Side-chain replacements in a minibinder against a bacterial demethylase

Target, a bacterial demethylase or one domain of it: MIEKFKTKVGWTVYKIPAIKTTLWGGFGICDHCNSSTDFGYLIPVLNHYCCEKCFRDWEKTARFYPEDLEVENKRIKYYENILNIIEKRGKE

Starting binder, 92 residues: SEDEELREIIKLMLEIAILFRALAKKPSEELIEAVRETLKKLKEYIEKLFESTDDEELKELLKHFRNWVRRARRLLRRFERQERRARRAERQ

Backbone model:
């Protein structure tokens, strides 16, 4: 199941099974350390998929930049639109 | 049908993601070649469907899959470099 949440500083993140990241442009491989994972964290503002360790490391030092909210929002809309198209066509 | 072709494209994407996850665990020239061959087939299927369809929503999805192929090729090159490095270390 995809779990959408916000970090303490305000960034949107999806906790997502590796297999589902394939539909959103991922491979289930951490963009920071190249480890394979069964699930991970998709971070729209970065356009990165992370294992838990790399996500927690980023979260420790992440700062909120209001000017990047538009980038985050565009990517959220993009990801959710792609999933909606696939799900709609898969049901028909 | 277009939906059958789309399902085949998604199947190939999932197969490639599985191969990449295996490569992340253990370098393998055989798996690298399998990814290379499957990506070539995937690209051909994406372009064939893109050229044949009048469905704008499907074209939008296929543009997303084109970007996916580009990202997959970049990741493949990373594994190829890692495999070459491992082979050189064995000779030394």
């Amino acid at each position: 199941m995809i779990e959408k949440f916000k970090t303490k500083v305000g960034w949107t993140v999806y906790k997502i099974p590796a297999i589902k990241t394939t539909l959103w442009g991922g491979f289930g491989i951490c963009d920071h350390c190249n480890s394979s994972t069964d699930f991970g964290y998709l971070i729209p503002v970065l356009n990165h998929y992370c294992c838990e360790k790399c996500f927690r490391d980023w979260e420790k030092t992440a700062r909120f930049y209001p000017e990047d909210l538009e980038v985050e929002n565009k990517r959220i809309k993009y990801y959710e639109n792609i999933l909606n198209i696939i799900e709609k066509r898969g049901k028909e | 049908s277009e939906d059958e072709e789309l399902r085949e494209i998604i199947k190939l994407m999932l197969e490639i993601a599985i191969l990449f996850r295996a490569l992340a665990k253990k370098p393998s020239e055989e798996l690298i070649e399998a990814v290379r061959e499957t990506l070539k087939k995937l690209k051909e299927y994406i372009e064939k469907l893109f050229e044949s369809t009048d469905d704008e929503e499907l074209k939008e999805l296929l543009k997303h899959f084109r970007n996916w192929v580009r990202r997959a090729r970049r990741l493949l090159r990373r594994f190829e470099r890692q495999e070459r490095r491992a082979r050189r270390a064995e000779r030394q």

The site combines a helical stretch of the target at T22–W24, the loop that follows through G25, F27, I29 and S36, and a helical face from Y78 to R89. The binder meets it with helices 1 and 3. Binder F20, W68, R71, A72 and L75 surround target F27, binder L61 rests on target I82, I85 and I86, and acidic binder residues pair with target K88 and R89.

All structures here are computed, and every statement about binding is a prediction from a modelled interface, not a measurement. Each trial makes replacements in the binder and is compared with the parent, the best design up to that point.

1. R71→K leaves predicted binding about the same. On binder helix 3, lysine keeps the hydrogen bond that arginine makes to the backbone of target G25 and still lies against target F27. A long side chain ending in a hydrogen-bond donor appears to suffice here. The parent is retained.

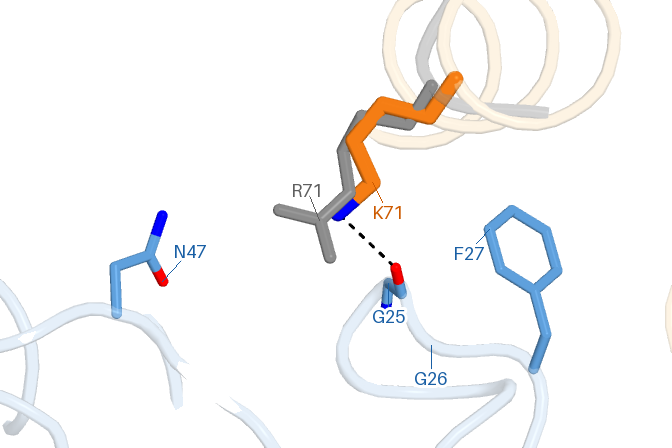
R71→K beside target G25, G26 and F27, with the old side chain in gray, the new one in orange and target residues in blue. Dashes in these pictures mark polar contacts in a single prediction; the discussion ignores those that don't recur across predictions.

2. With R21→V and H64→F, the modelled interface deteriorates. On helix 1, valine still touches target S36 but gives up arginine's contact with target I29, hydrogen bond to the T37 backbone and salt bridge with D38. On helix 3, phenylalanine keeps histidine's packing against target W24, Y78 and I82 and adds G25, but cannot hydrogen-bond to the target's L23 backbone or Y78. Either polar loss could be responsible, and neither replacement is kept.

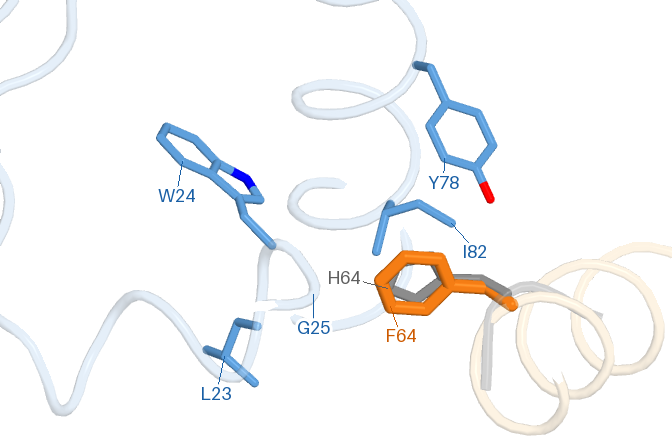
H64→F among target L23, W24, G25, Y78 and I82.

3. A72→G has no clear effect on predicted binding. The alanine methyl on helix 3 rests against target F27, which glycine scarcely reaches. This small contact seems dispensable, perhaps because larger binder side chains also cover the ring. The parent stays.

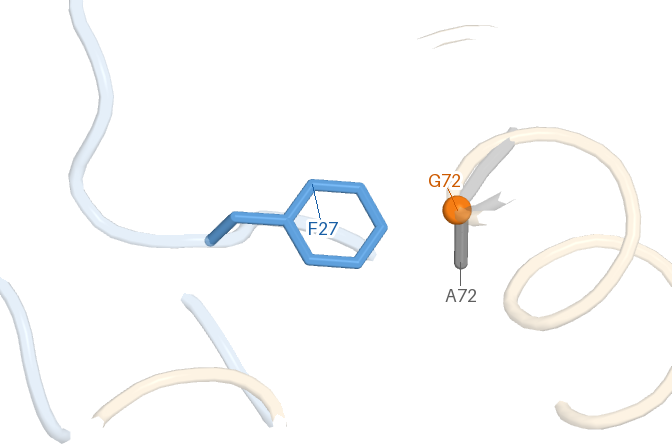
A72→G next to target F27.

4. E2→I with D55→A is predicted to destabilize the complex. Binder position 2 only grazes target R89 in either form, whereas the loop residue D55 forms a salt bridge with it that alanine cannot. Binder I10 gains contact with target L23, but binder R21 and L58 lose their packing on target S36 and R89, respectively. The lost charge pair is a plausible cause, though it is not tested alone. Both replacements are dropped.

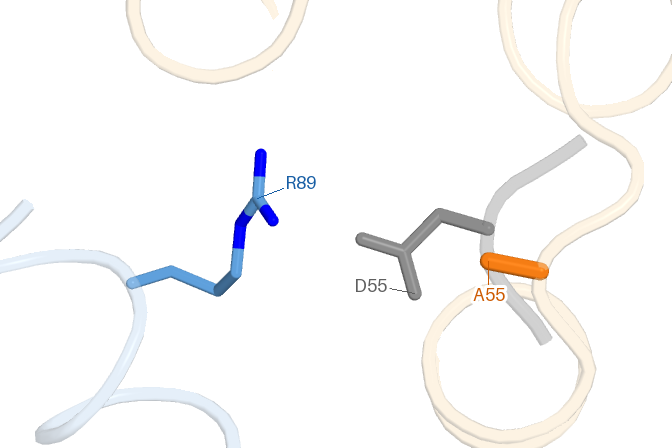
D55→A near target R89.

5. After E57→K and F79→V, the modelled interface is essentially as good as before. Lysine on helix 3 keeps glutamate's packing on target I85 but loses the salt bridge to target K88, and binder position 79 has no steady contact either way. Binder I10 gains target L23, while binder R21 loses its bonds to target T37 and D38. These salt bridges appear expendable in this combination. The parent is unchanged.

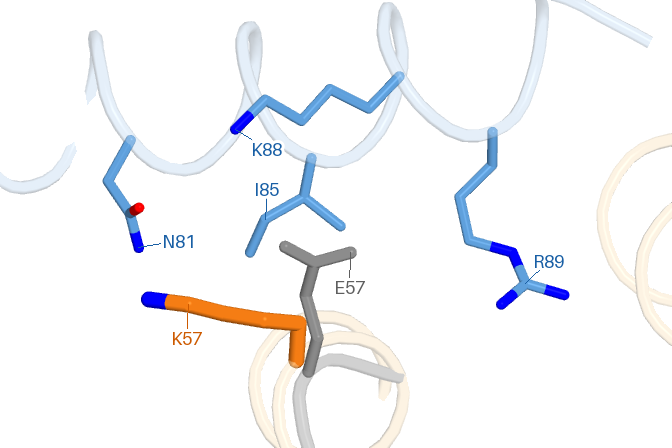
E57→K beside target N81, I85, K88 and R89.

6. Predicted binding is stronger with R78→Y. The arginine on binder helix 3 hydrogen-bonds to N34 in the target loop, and tyrosine packs against that residue instead. A flat, less flexible ring may suit the asparagine better than a mobile charged chain does. This design becomes the parent.

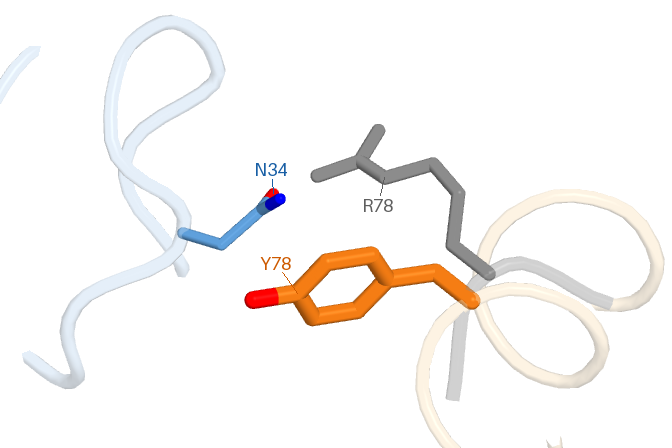
R78→Y at target N34.

7. K25→L with A72→V makes predicted binding much weaker. Binder K25, on helix 1, only brushes target S36, and leucine has no steady contact. Valine at binder position 72 touches target F27, as alanine does. The contacts do not explain so large a loss. Since glycine is tolerated at 72, crowding by the branched valine is possible, but K25→L cannot be excluded. The pair is discarded.

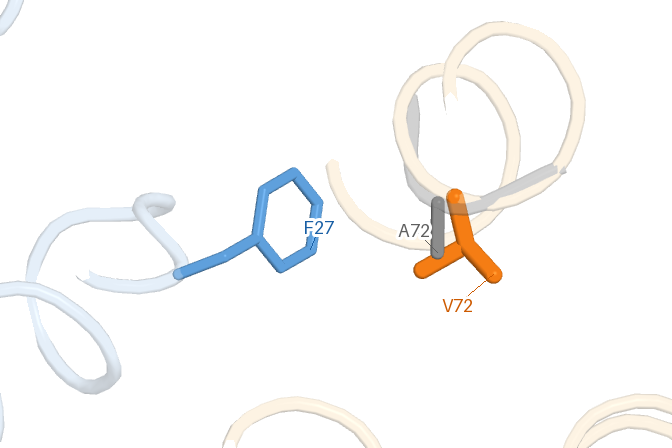
A72→V against target F27.

8. The modelled interface deteriorates sharply with W68→I and R71→F, both on helix 3. Tryptophan hydrogen-bonds to the backbone of target T22 and G26 and packs on T22, G25 and F27; isoleucine keeps only the G25 and F27 packing. Phenylalanine stays on target F27 but lacks arginine's bond to the G25 backbone. Binder L75 also loses target F27, although binder M13 and I16 gain target L23 and F27, respectively. Nonpolar contact apparently cannot make up for the lost donors and the large indole ring. Neither replacement is carried forward.

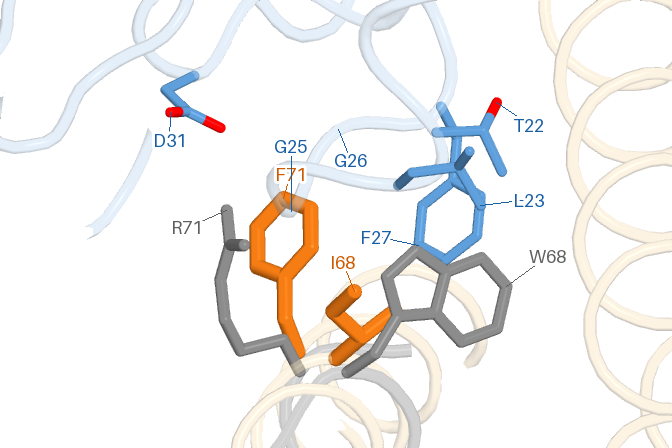
W68→I and R71→F along target T22, G25, G26 and F27.

9. L14→Y with A17→N is predicted to stabilize the complex. On helix 1, leucine touches only target T22, while tyrosine spans I19, T22 and L23. Asparagine keeps alanine's contact with target F27, adds I19, and hydrogen-bonds to target T21, T22 and the backbone of A18 and F27. Binder I18 and R21 also gain contacts, while binder H64 and W68 lose packing on target W24 and T22, respectively. Broader coverage and new polar bonds may both contribute, and the pair enters the parent.

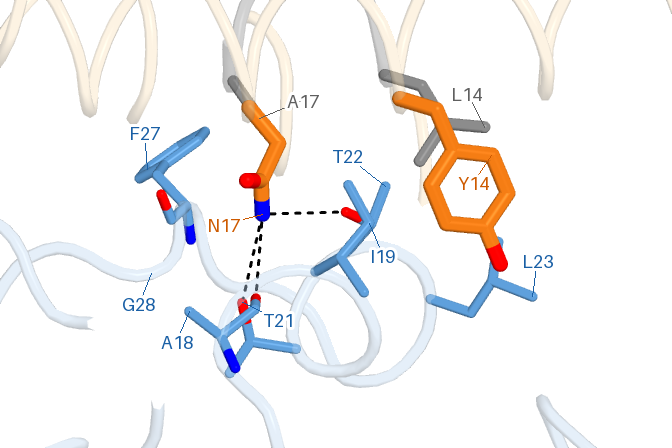
L14→Y and A17→N beside target A18, I19, T21, T22, L23 and F27.

10. Y78→W makes little difference to predicted binding. Tryptophan packs on target N34 as the binder's tyrosine does, suggesting that an aromatic face matters more than the particular ring. Tyrosine is retained.

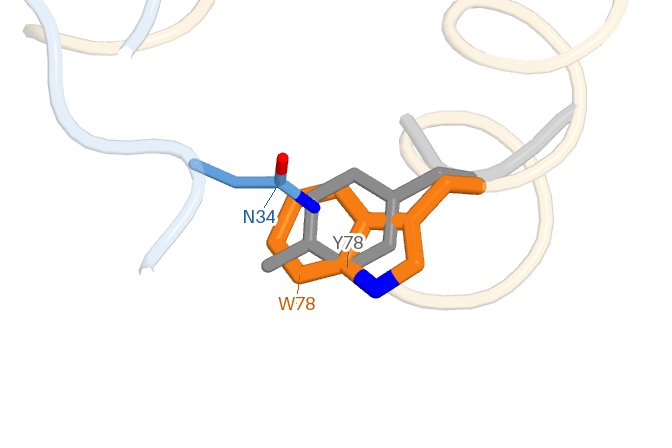
Y78→W at target N34.

11. With Y78→E, predicted binding is weaker. Glutamate makes no steady contact, leaving target N34 without its ring partner. Binder L75 also loses target I29, and binder W68 trades its bond to the target G26 backbone for packing on T22. Both rings tried at binder position 78 thus fare better than the charged residues they are compared with, arginine or glutamate ranking below tyrosine. The parent stands.

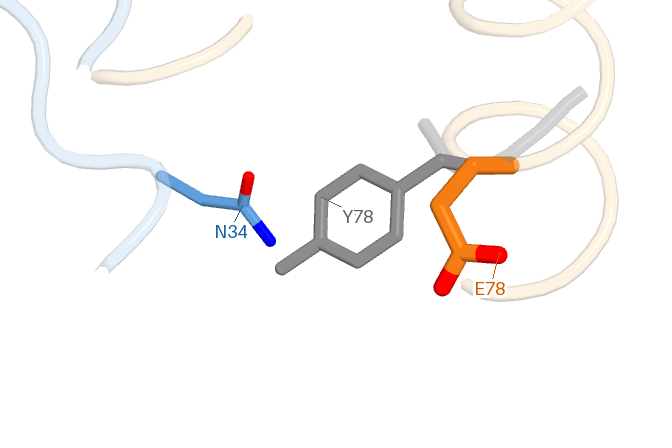
Y78→E near target N34.

12. R7→Q with N17→M is predicted to destabilize the complex. Binder position 7, on helix 1, has no steady contact before or after. Methionine preserves asparagine's packing on target I19 and F27 but none of its hydrogen bonds. Binder R21 regains its bonds to target T37 and D38, while binder L6, I18 and R21 lose some packing. The missing amide at 17 is the likelier cause, though it is not isolated. Both replacements are set aside.

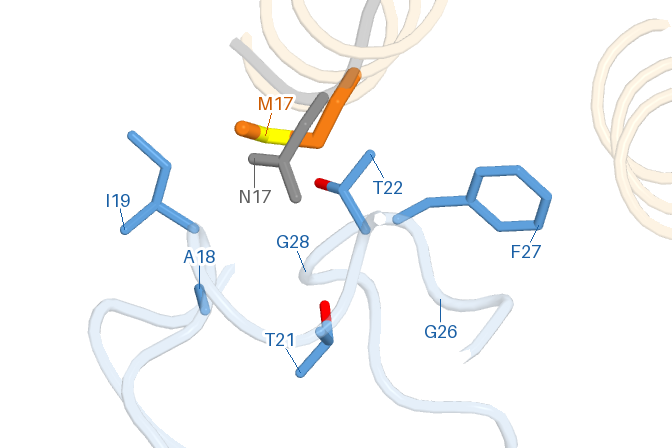
N17→M among target A18, I19, T21, T22 and F27.

13. The modelled interface improves with D3→N and R21→A. Near the start of helix 1, asparagine exchanges aspartate's salt bridge with target R89 for hydrogen bonds to that residue's side chain and backbone. In the parent, binder R21 packs on target A18, G28 and I29 and has no salt bridge; alanine only skims target I29 and S36. Binder N17 gains a bond to the target G26 backbone and lets go of A18, I19 and T21. The contacts do not show which replacement helps, and both are carried forward.

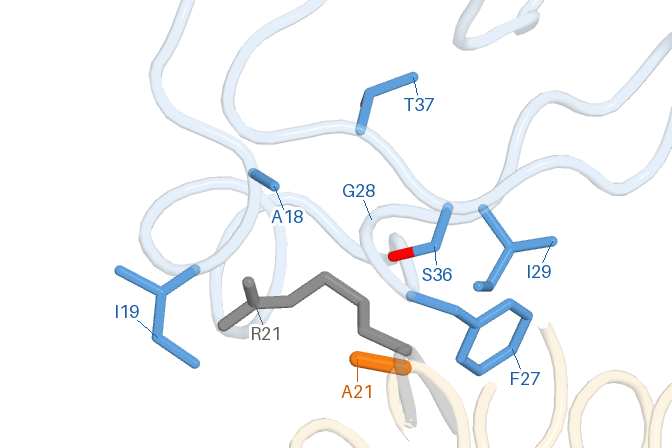
R21→A near target A18, G28, I29 and S36.

14. Y14→F with N17→A gives weaker predicted binding. Phenylalanine covers target I19, T22 and L23 as tyrosine does. Alanine, however, loses asparagine's hydrogen bonds to target T22 and the G26 backbone and hardly reaches F27. Binder H64 and W68 recover contacts with target W24 and T22, respectively, without offsetting the change. The result fits a role for the amide, but the tyrosine hydroxyl is removed too. The parent is kept.

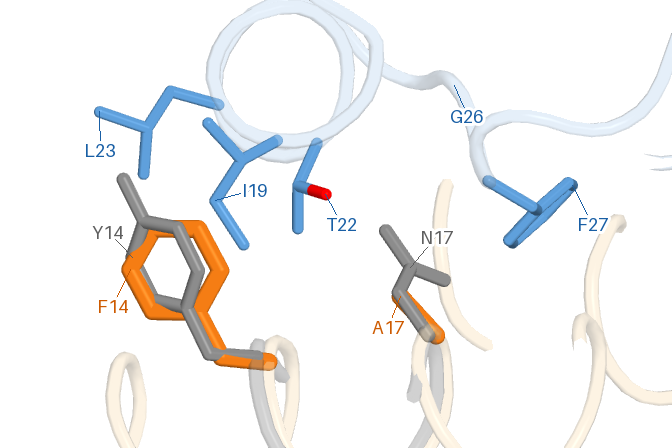
Y14→F and N17→A beside target I19, T22, L23, G26 and F27.

15. With Y14→F and F20→M, the modelled interface deteriorates. The ring at binder position 14 again keeps its contacts. Binder F20, on helix 1, packs against target F27 and I29, whereas methionine only grazes I29. Binder W68 gains a bond to the target T22 backbone. Lost aromatic packing is a reasonable explanation, but Y14→F appears in both this trial and the previous one and may carry its own cost. Neither replacement is adopted.

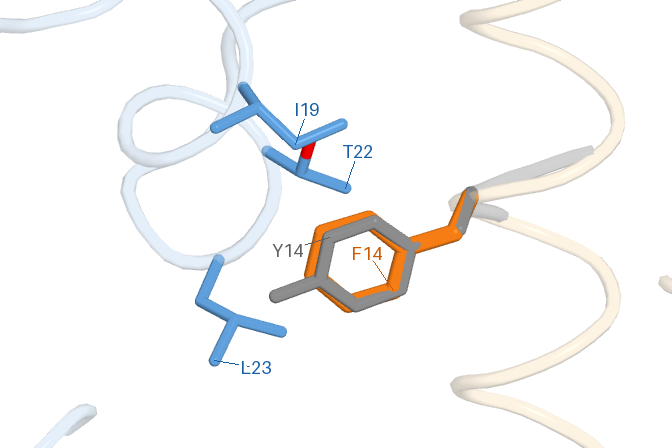
Y14→F against target I19, T22 and L23.

16. L61→N is predicted to destabilize the complex severely. Leucine on helix 3 sits against target I82, I85 and I86, while asparagine touches only I82. Binder Y14, F20 and E57 also lose contact with target L23, I29 and K88, respectively, although binder W68 gains a backbone bond at target T22. A polar amide is probably a poor match for this isoleucine patch, and the disturbance seems to spread across the interface. Leucine stays.

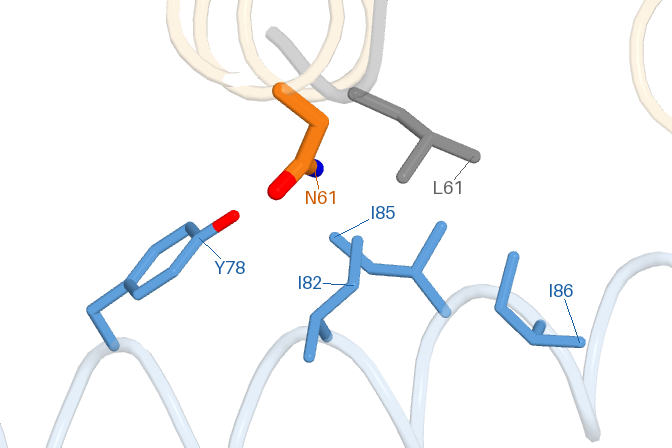
L61→N facing target Y78, I82, I85 and I86.

17. Predicted binding is weaker after Y14→A and D55→E. Alanine loses tyrosine's coverage of target I19 and L23 and is left just brushing T22. Glutamate in the binder loop preserves the salt bridge to target R89. The missing ring is therefore the more likely cause, and the pair is not kept.

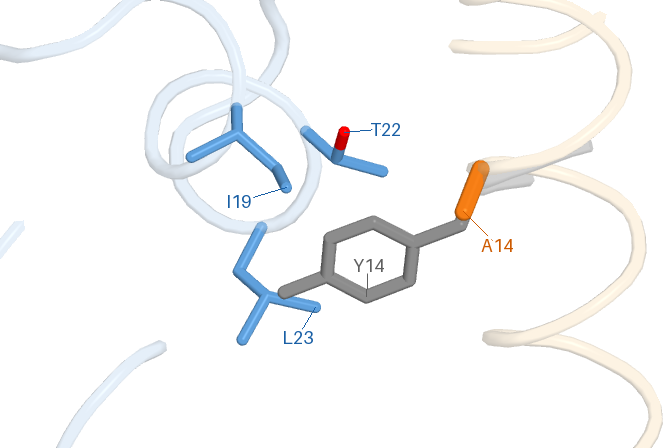
Y14→A near target I19, T22 and L23.

The best design is that of trial 13, carrying D3→N, L14→Y, A17→N, R21→A and R78→Y. Its predicted binding is much stronger than that of the starting binder, and its interface is modelled with confidence.

Final binder: SENEELREIIKLMYEINILFAALAKKPSEELIEAVRETLKKLKEYIEKLFESTDDEELKELLKHFRNWVRRARRLLRYFERQERRARRAERQ

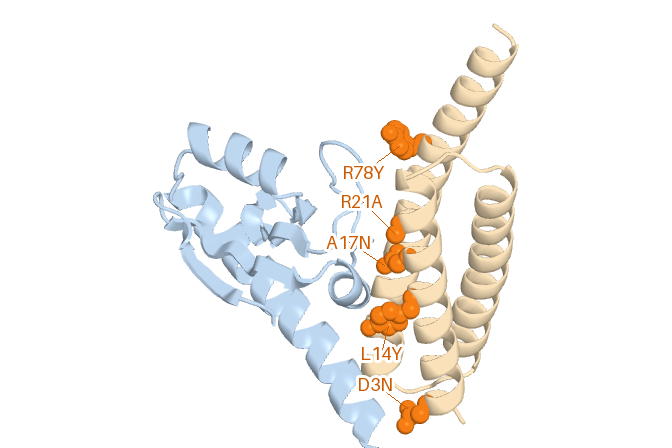
The final complex, with the target in pale blue, the binder in pale orange and side chains that differ from the start as orange spheres.

For this target, the predictions favor nonpolar packing combined with hydrogen-bond donors aimed at the loop backbone. The clearest evidence comes from single replacements: leucine at binder position 61 suits target I82, I85 and I86, and tyrosine or tryptophan at binder position 78 suits target N34. The predictions disfavor asparagine at the former and charged residues at the latter.

Paired replacements give less certain guidance. They favor tyrosine at binder position 14 over target I19, T22 and L23, asparagine at 17 bonding to target T22 and G26, and phenylalanine at 20 against target F27 and I29. On helix 3, they favor keeping binder H64 and W68, a donor at 71 (arginine or lysine) and a small residue at 72. Target R89 appears to suit polar partners, with an acid at binder position 55 and asparagine at 3, while the long side chain at binder position 21 and the salt bridge to target K88 seem dispensable. The main changes to avoid are shrinking the rings at binder positions 14, 20 and 68 and putting purely nonpolar side chains in place of the hydrogen-bonding ones at 17, 64, 68 and 71.